# Side-chain substitutions in an antibody Fv against a Nocardia carrier domain

The target is a carrier domain-containing protein from Nocardia.

Target sequence: MNRAEVVAEIFALIKRFLPEYEGGNDESISFTAAGVDSLTTVDLIVASESKFGVEIPDTELPKLTTVSDLADYVMQHESDESGAA

Starting Fv, with the heavy and light chains each numbered sequentially: VH: EVQLVQSGAEVKKPGESLRISCKGSGYTFSRYFIEWVRQMPGKGLEWMGDIQPRFSIINYSPSFQGHVTISADKSISTAYLQWSSLKASDTAMYYCARRLTAGRGPFGYWGQGTLVTVSS VL: DIVMTQTPLSLPVTPGEPASISCKSSQSLFYGFFDKDLLTWYLQKPGQSPQLLIYWASNRASGVPDRFSGSGSGTDFTLKISRVEAEDVGVYYCQNGLRNPYTFGQGTKLEIK

Modelled complex:
């Protein structure tokens, strides 16, 4: 998947969790500012790992505060697909 | 064969500190929330809070915020519930539970309970 | 807080007869990501820890006999036992699984009369 597709899929997940989501496609907004609470963030991260075939280490989780951060992580580790698979 | 084994019964006096434990086995401990549930003598179940060790997320029921501390040690697959100063009203059975699923989910596995008695 | 209200609070039943327990939540328990109502039922048998019976309103947990069934949506939920057996004695709790605090109902004590 290219980066634009990854971002679109993350927003699709957010909109499923939050049907009232009105933040558009601003990937730089924090999950907190977008109304995604900590439990929903857990659901989002777990769903993203499954959808994109990545595993996010505990040390990286605090750094992933925006859609952009999550997308960047996915792109960086999706390129290591043979090592992760 | 997921198992949650809790520490033994405690008899304490008001003002004393206490930490009780819940050790998980048969699964990857850090991937699942551990819940704490209080049952006062002759009463129903009350959710106290939980911890997701992987995400370092701790949530408290408003009724218990500031009264207890929830923590975990991933290296020994153990969650903790702690009081800095016990009250007689803390006399209860305390259960830990693990969610059935990694995210949002029902409490699928339960510890055997830890009876805490606080009396002068 | 989502208030969970169970009725009845005491349920004496003749063995072999059906039983029904109502649980009403003060707010919808629907969770769009799962497309499910996050209503959970537990049984606490005398002297035991609670055990999971039904989750997502209607899903039986592993090992739960098919005489137990859950139904309902939104704010109104029902647990049914088609034929009560002696081993079904205990206290039944419903629980909000949607949001903090994950409140329980008051419990329904099922007894053999």
């Amino acid at each position: 998947m290219n980066r634009a597709e990854v971002v679109a899929e993350i927003f699709a997940l957010i909109k499923r969790f939050l049907p009232e989501y009105e933040g558009g496609n601003d990937e730089s907004i924090s999950f907190t500012a977008a109304g995604v609470d900590s439990l929903t963030t857990v659901d989002l991260i777990v769903a993203s790992e499954s959808k994109f075939g990545v595993e996010i280490p505990d040390t990286e989780l605090p750094k992933l505060t925006t859609v952009s951060d999550l997308a960047d992580y996915v792109m960086q580790h999706e390129s290591d697909e043979s090592g992760a698979a | 064969e997921v198992q949650l084994v809790q520490s033994g019964a405690e008899v304490k006096k008001p003002g004393e500190s206490l930490r009780i434990s819940c050790k998980g086995s048969g699964y990857t401990f850090s991937r699942y929330f551990i819940e704490w549930v209080r049952q006062m003598p002759g009463k129903g179940l009350e959710w106290m809070g939980d911890i997701q060790p992987r995400f370092s997320i701790i949530n408290y029921s408003p009724s218990f915020q500031g009264h207890v501390t929830i923590s975990a040690d991933k290296s020994i697959s153990t969650a903790y519930l702690q009081w800095s100063s016990l009250k007689a009203s803390d006399t209860a059975m305390y259960y830990c539970a693990r969610r059935l699923t990694a995210g949002r989910g029902p409490f699928g596995y339960w510890g055997q309970g830890t009876l805490v008695t606080v009396s002068s | 807080d989502i208030v969970m209200t169970q009725t009845p609070l005491s349920l004496p039943v003749t063995p072999g007869e059906p039983a029904s327990i109502s649980c009403k939540s003060s707010q919808s328990l629907f969770y769009g990501f799962f497309d499910k109502d996050l209503l959970t039922w537990y049984l606490q048998k005398p002297g035991q820890s609670p055990q999971l019976l039904i989750y997502w309103a209607s899903n039986r947990a592993s090992g739960v006999p098919d005489r137990f069934s859950g139904s309902g949506s939104g704010t109104d939920f029902t647990l049914k036992i088609s034929r009560v057996e002696a081993e079904d004695v205990g206290v039944y709790y419903c629980q909000n699984g949607l949001r903090n605090p994950y409140t329980f109902g008051q419990g329904t004590k099922l007894e053999i009369k």

All structures and effects on binding described here are computed estimates, presumably reasonable but never measured.

## 1. Heavy R104Y

The heavy R104Y mutant is predicted to bind less strongly than its parent, the starting Fv. In CDR-H3, the arginine lies against target L39, hydrogen-bonds to T40 and holds D43 through both a salt bridge and a backbone hydrogen bond. The mutant cannot be placed reliably on the target. Tyrosine has no positive charge to offer the aspartate, which probably contributes to the loss, and arginine stays.

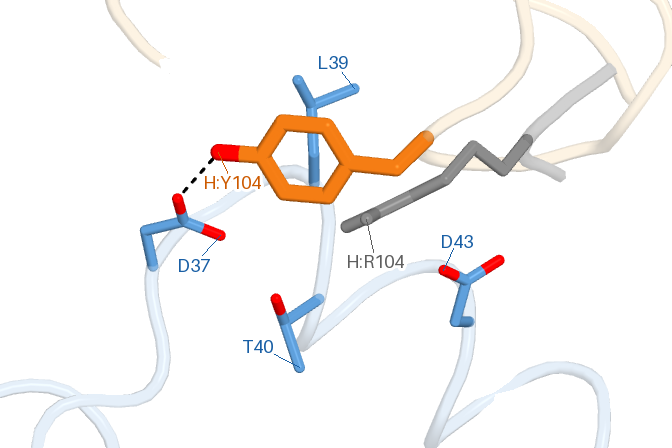
Heavy R104Y beside target D37, L39, T40 and D43, with the old side chain gray, the new one orange and target residues blue. Dashes in these pictures mark polar contacts in a single prediction; a bond that most other predictions lack is treated as absent in the text.

## 2. Heavy F33L, heavy R99K and light Y31A

The predicted outcome for heavy F33L, heavy R99K and light Y31A, compared with the parent, is a loss. Heavy F33 in CDR-H1 covers target L39 and V42, while heavy R99 in CDR-H3 only grazes L39. Light Y31 in CDR-L1 rests on target F17 and hydrogen-bonds to D43. Removing two aromatic rings plausibly costs nonpolar contact, but the mutant yields no dependable structure and the three effects cannot be separated.

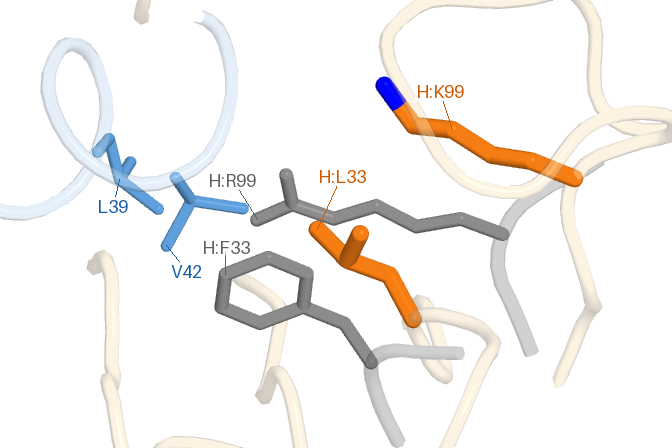
Heavy F33L and R99K with target L39 and V42.

## 3. Heavy G103A

For heavy G103A, the computed verdict is a gain. The CDR-H3 glycine brushes target V42 and D43, and the alanine makes similarly faint contact with D43 and V46, so the contacts explain little. A methyl group restricts backbone freedom and may help hold the loop in its bound shape. This mutant becomes the parent.

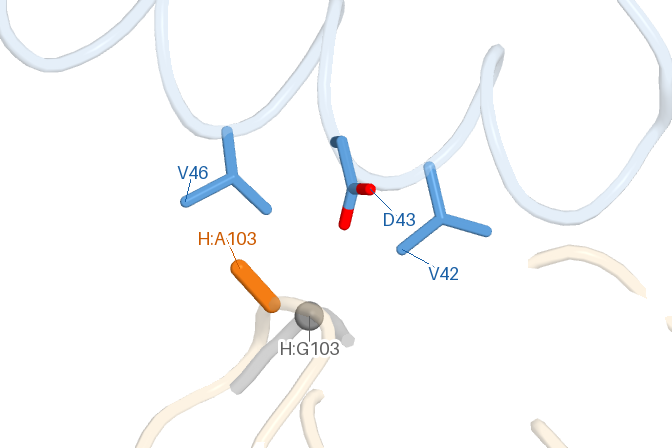
Heavy G103A with target V42, D43 and V46.

## 4. Heavy S30T, heavy R31Y and light G32S

Together, heavy S30T, heavy R31Y and light G32S are expected to be highly detrimental to binding. In the parent, heavy R31 of CDR-H1 forms salt bridges with target E49 and E55, whereas heavy S30 scarcely reaches target D58 and light G32 just meets target R16. The mutant has no well-defined placement. Loss of the arginine's charge is a natural suspect, although this combination does not isolate it.

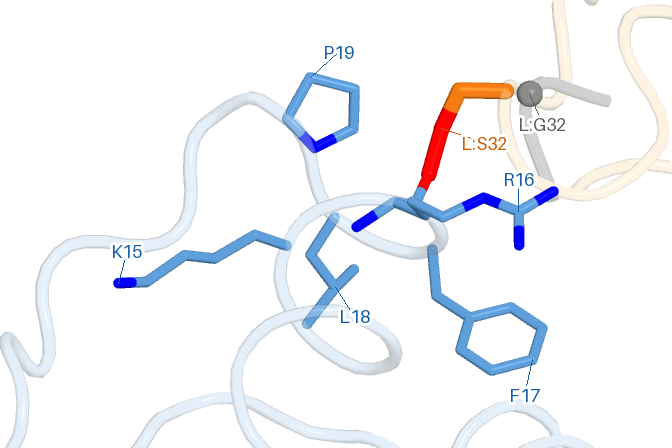
Light G32S with target K15, R16, F17, L18 and P19.

## 5. Heavy R31L

If heavy R31L is made alone, the parent remains by far the better predicted binder. Leucine can mimic the nonpolar stem of arginine but cannot pair with target E49 and E55, and no reliable complex emerges. The loss here belongs to one position and suggests that this acidic patch favors a positive partner.

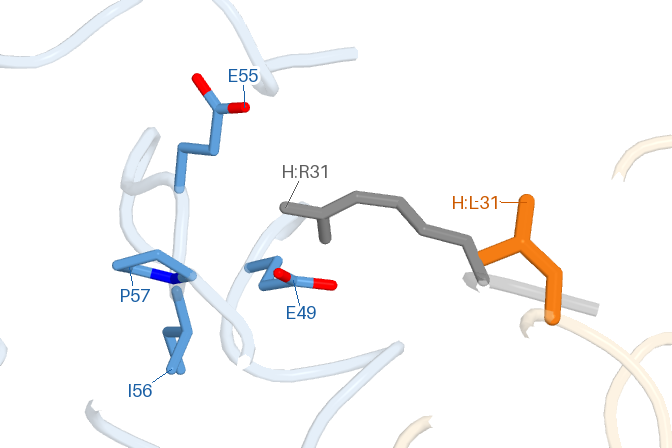
Heavy R31L with target E49, E55, I56 and P57.

## 6. Light F33G

The light F33G mutant is predicted to bind much more strongly than the parent. The CDR-L1 phenylalanine lies against target L13, R16, F17 and A47, with a backbone hydrogen bond to R16. Glycine only skims R16 and F17, but new packing appears elsewhere, between heavy A103 and target D43 and between light F34 and target F17.

A side chain can touch a broad surface and still be unfavorable. The ring may have kept its neighbors from settling, or glycine may allow a better loop conformation. The substitution is carried forward.

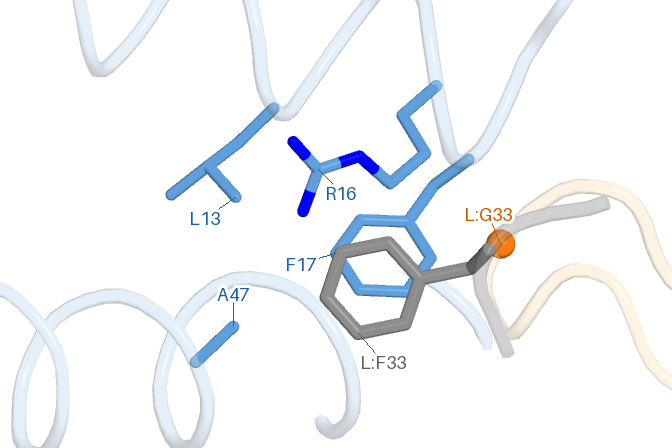
Light F33G with target L13, R16, F17 and A47.

## 7. Heavy R31K, heavy I57Y and light Y102M

Against the parent, the modelled result of heavy R31K, heavy I57Y and light Y102M is a gain. Lysine preserves the charge at heavy 31, with its salt bridge going to target E55 in place of E49. In CDR-H2, tyrosine extends the isoleucine's contact with target S38 to T41 and V42. Light 102 in CDR-L3 grazes target L39 before and after, and heavy R54 loses its packing against target D58. No single substitution can be credited, and all three enter the parent.

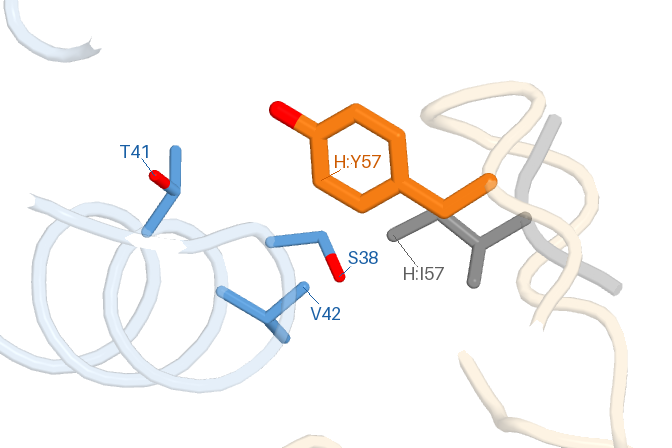
Heavy I57Y with target S38, T41 and V42.

## 8. Heavy F33K, heavy Y57D and light G33D

For heavy F33K, heavy Y57D and light G33D, the prediction is a large loss. The parent's heavy F33 and Y57 together cover target S38, L39, T41 and V42, while light G33 sits lightly by target R16 and F17. The mutant's position is uncertain. Charged groups are costly to strip of water, so placing them against an uncharged stretch of helix may account for part of the loss.

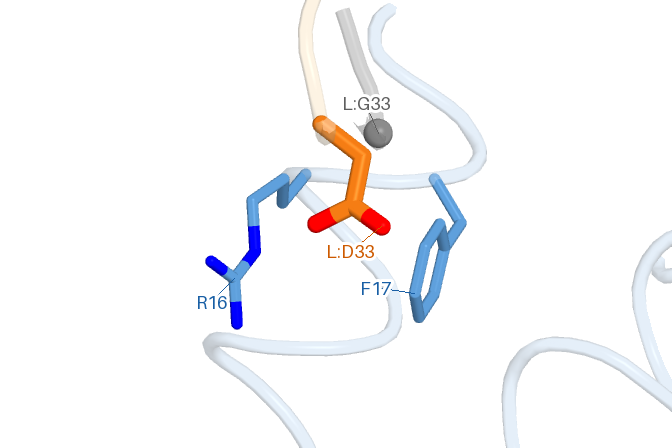
Light G33D laid onto the parent's pose, with target R16 and F17.

## 9. Heavy K31R

Heavy K31R is expected to be neutral for binding relative to the parent. The lysine's salt bridge with target E55 gives way to a marginal contact between arginine and the same glutamate. A positive charge near the acidic patch may therefore matter more than one particular ion pair. The parent keeps lysine.

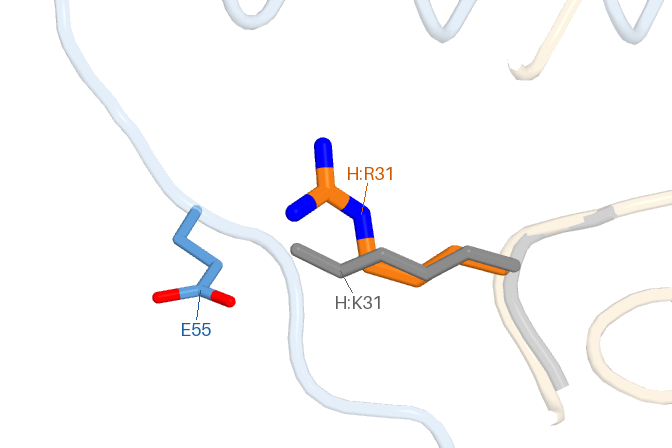
Heavy K31R with target E55.

## 10. Heavy R54L, heavy F55V and light G33N

With heavy R54L, heavy F55V and light G33N in place, predicted binding falls far below the parent's. In CDR-H2, heavy R54 forms salt bridges with target E49 and D58, hydrogen-bonds to the I56 backbone and leans on L61. Heavy F55 fits against target V42, I45 and L61. Leucine cannot make those polar bonds, valine has less reach than phenylalanine, and asparagine adds bulk near target R16 and F17. Any of these could contribute, and there is no trustworthy mutant structure to distinguish them.

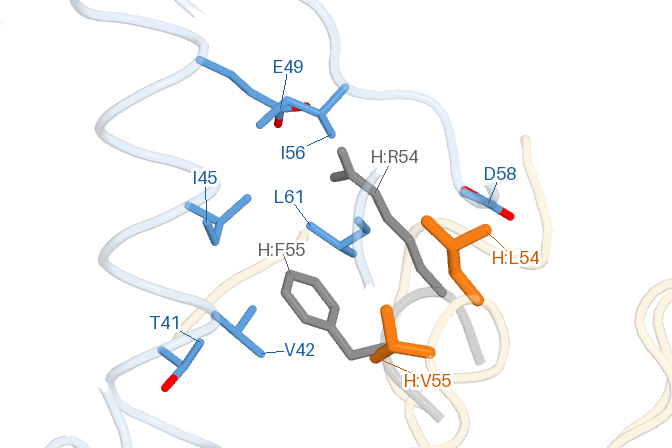
Heavy R54L and F55V laid onto the parent's pose, with target T41, V42, I45, E49, I56, D58 and L61.

## 11. Heavy K31R, Y57L and R99N

The mutant combining heavy K31R, Y57L and R99N is predicted to bind more strongly than the parent. Heavy 31 exchanges its salt bridge with target E55 for one with E49 and a hydrogen bond to the I56 backbone. Leucine at heavy 57 retains only target S38, and asparagine at heavy 99 gives up a faint contact with target L39.

Elsewhere, heavy F55 gains packing against target T41 and light F34 against target D43, while heavy R54 trades its salt bridge with target D58 for packing. Since K31R alone is neutral, the gain probably involves one or both of the other substitutions. All three are carried forward.

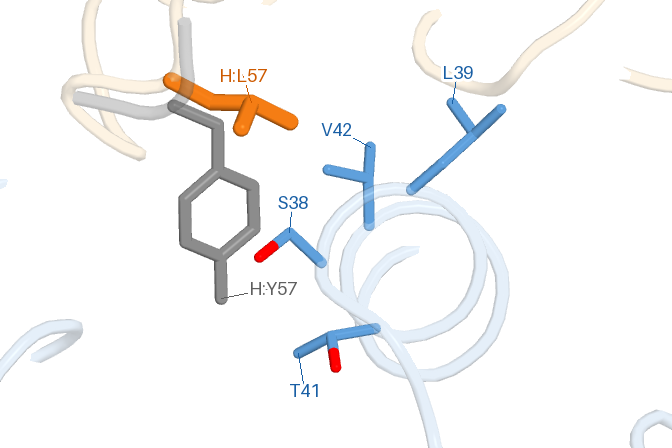
Heavy Y57L with target S38, L39, T41 and V42.

## 12. Light G33W

The computed outcome for light G33W, set against the parent, is a large loss. Tryptophan keeps the backbone hydrogen bond that glycine now makes to target R16 and adds packing against L13, R16, F17 and A47, much like the original phenylalanine. Heavy R31 gains a salt bridge with target E55, but heavy S30 loses its hydrogen bond to target D58, heavy R54 its packing on D58, and heavy F55 its contact with target T41. Bulk in this light-chain loop appears to disturb the seating of the heavy chain.

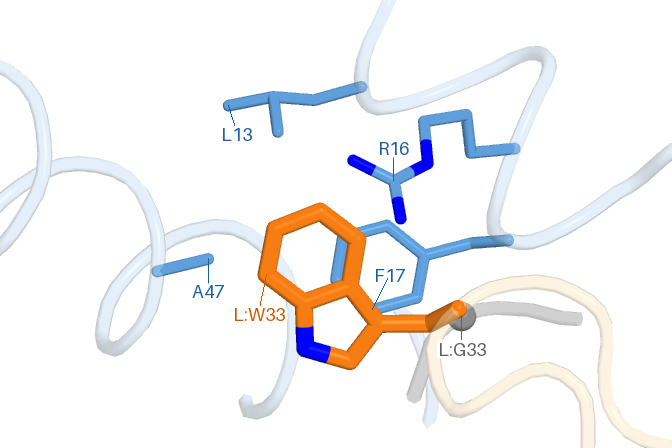
Light G33W with target L13, R16, F17 and A47.

## 13. Heavy S30A, heavy L57Y and light Y31N

For heavy S30A, heavy L57Y and light Y31N, the modelled verdict is a severe loss. Alanine removes the serine's hydrogen bond to target D58. Asparagine at light 31 bonds to the backbone of target F17 but forfeits the tyrosine's packing on F17 and D43 and its hydrogen bond to D43. Heavy Y57 again spans target S38, T41 and V42, while heavy R54, F55 and A103 each lose some packing. As heavy Y57 featured in an earlier gain, the other two substitutions are the likelier causes.

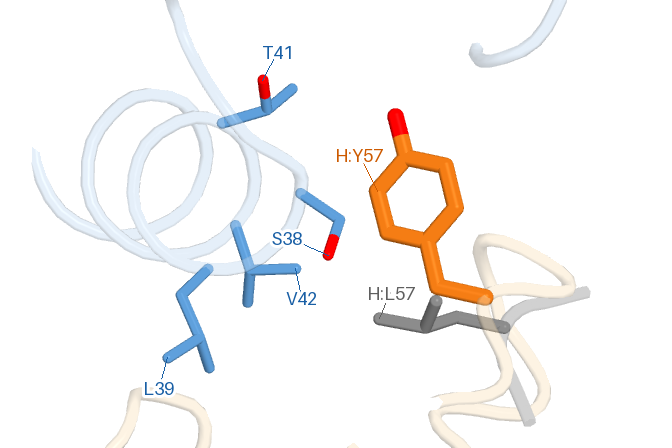
Heavy L57Y with target S38, L39, T41 and V42.

## 14. Light Y31W, G33K and N100Q

Light Y31W, G33K and N100Q are together predicted to be very harmful to binding. Tryptophan lacks the hydroxyl that light Y31 can offer target D43, and lysine puts a long cation in place of glycine beside target R16. Light N100 in CDR-L3 only brushes target L39. The CDR-L1 substitutions seem the more probable culprits, though the mutant finds no settled binding mode.

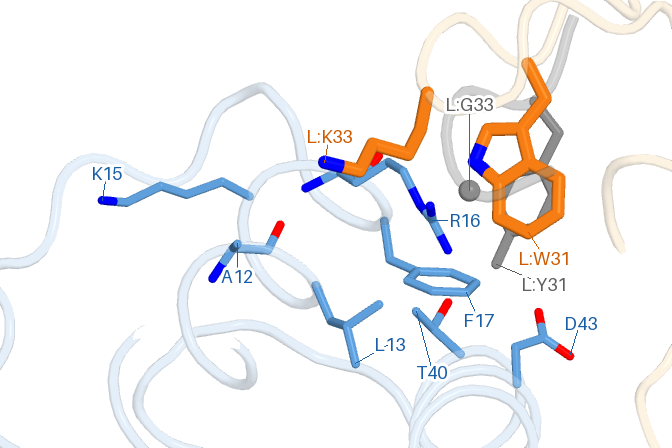
Light Y31W and G33K laid onto the parent's pose, with target residues including L13, R16, F17 and D43.

## 15. Heavy R31N, heavy F33W and light G33H

If heavy R31N, heavy F33W and light G33H are introduced, the parent is expected to be much the better binder. Asparagine loses the arginine's bonds to target E49 and I56 and finds no lasting partner. Tryptophan adds target S38 to the contacts with L39 and V42, and histidine lies against target F17 without glycine's backbone hydrogen bond to R16. The Fv shifts, and heavy-chain contacts with target D58 and T41 are lost. Both the missing charge and the bulk at light 33 echo earlier losses, leaving the tryptophan's own effect unknown.

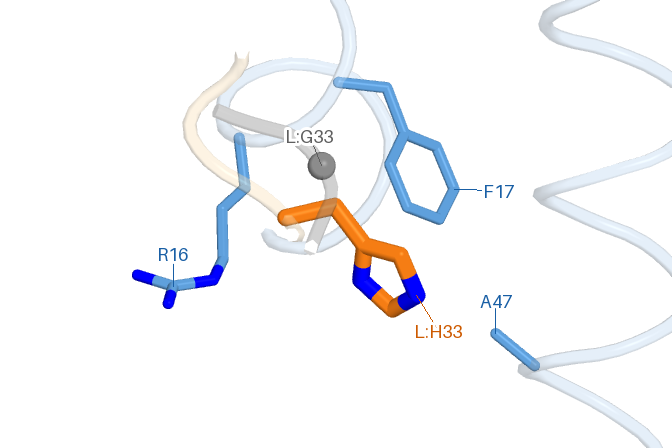
Light G33H with target R16, F17 and A47.

## 16. Heavy R31N, light L98F and light N100D

The mutant carrying heavy R31N, light L98F and light N100D is predicted to bind far less strongly than the parent. It cannot be positioned with confidence. In the parent, both CDR-L3 residues only skim target L39, whereas heavy R31 engages target E49 and the I56 backbone. Removal of that positive charge is again the simplest explanation, although the light-chain substitutions may contribute.

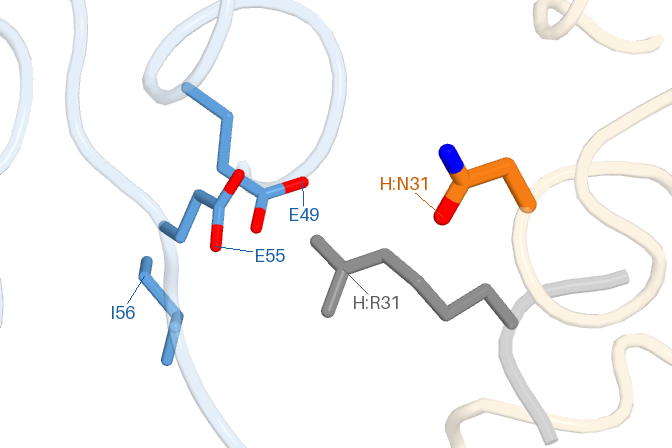
Heavy R31N with target E49, E55 and I56.

## 17. Light L98R

The predicted outcome for light L98R is essentially no change from the parent. Leucine has only a glancing contact with target L39, and arginine makes no persistent contact. Heavy R31 gains a salt bridge with target E55 while heavy F55 loses its packing on target T41. The position appears peripheral, and leucine is retained.

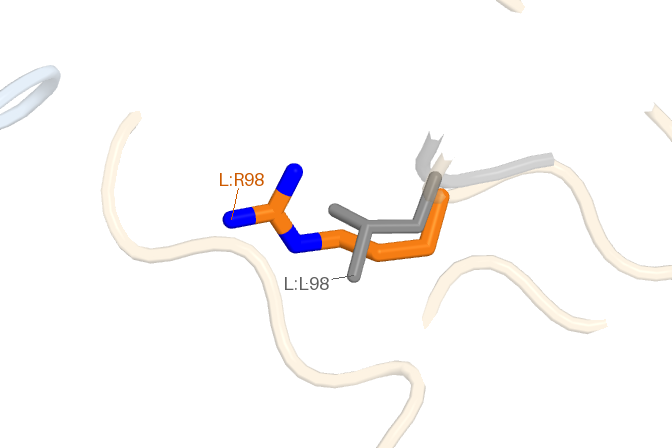
Light L98R, with no target residue near enough to be drawn.

## 18. Heavy F33V, light Y31R and light G33L

For heavy F33V, light Y31R and light G33L, the computed verdict is a large loss. Valine offers less surface than phenylalanine to target L39 and V42, arginine replaces the ring lying on target F17 and D43, and leucine adds bulk beside target R16. Each is a plausible liability, but no dependable complex results and their shares remain unresolved.

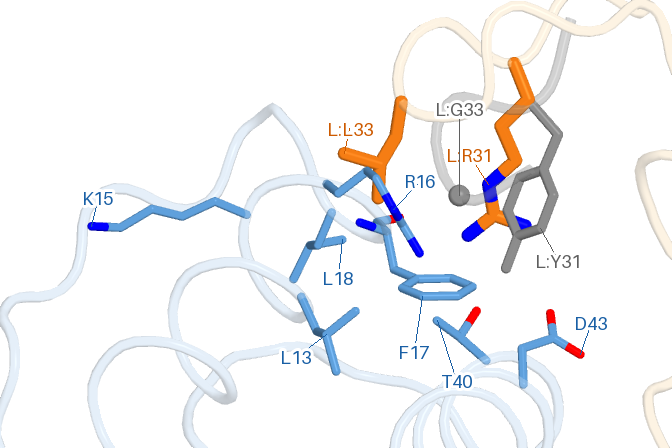
Light Y31R and G33L laid onto the parent's pose, with target residues including R16, F17, T40 and D43.

## The resulting Fv and what the target favors

The best design is mutant 11, which is predicted to bind far better than the starting Fv and has a confidently modelled interface. It carries heavy I57L, R99N and G103A with light F33G and Y102M, heavy 31 having returned to arginine.

Final sequence: VH: EVQLVQSGAEVKKPGESLRISCKGSGYTFSRYFIEWVRQMPGKGLEWMGDIQPRFSLINYSPSFQGHVTISADKSISTAYLQWSSLKASDTAMYYCARNLTAARGPFGYWGQGTLVTVSS VL: DIVMTQTPLSLPVTPGEPASISCKSSQSLFYGGFDKDLLTWYLQKPGQSPQLLIYWASNRASGVPDRFSGSGSGTDFTLKISRVEAEDVGVYYCQNGLRNPMTFGQGTKLEIK

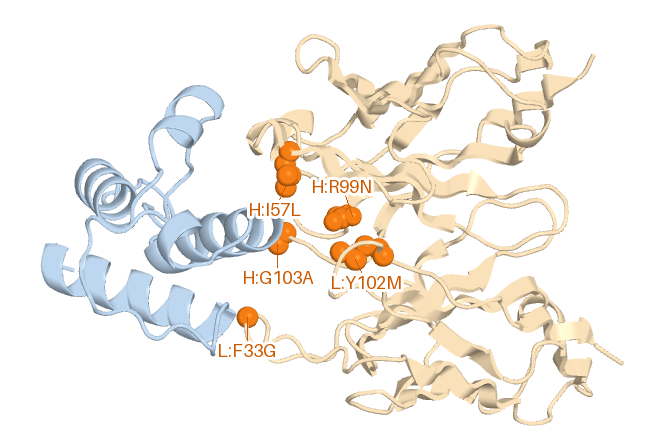
The whole final complex, with the target pale blue, the binder pale orange and side chains that differ from the start as orange spheres.

The predictions favor positive side chains opposite the target's acidic residues. Heavy R104 pairs with target D43, and heavy 31 accepts arginine or lysine near target E49 and E55. Single substitutions support both preferences. Heavy R54 also pairs with target E49, while heavy S30 and the heavy framework residue K74 engage target D58, though none of these three is tested alone.

Along the target's helical surface, the favored design keeps its aromatic residues: heavy F33 on target L39 and V42, heavy F55 on target T41, V42, I45 and L61, and light Y31 and F34 on target F17 and D43. The case for these rests on modelled contacts and, except for light F34, on combined substitutions. Small residues are preferred at two loop positions, alanine at heavy 103 and especially glycine at light 33. Heavy 57 and light 98 appear more permissive.

The predictions argue against removing the charge at heavy 31 or 104, shrinking or charging the central aromatic residues, and placing a bulky side chain at light 33, where extra local contact appears to come at the expense of the fit elsewhere.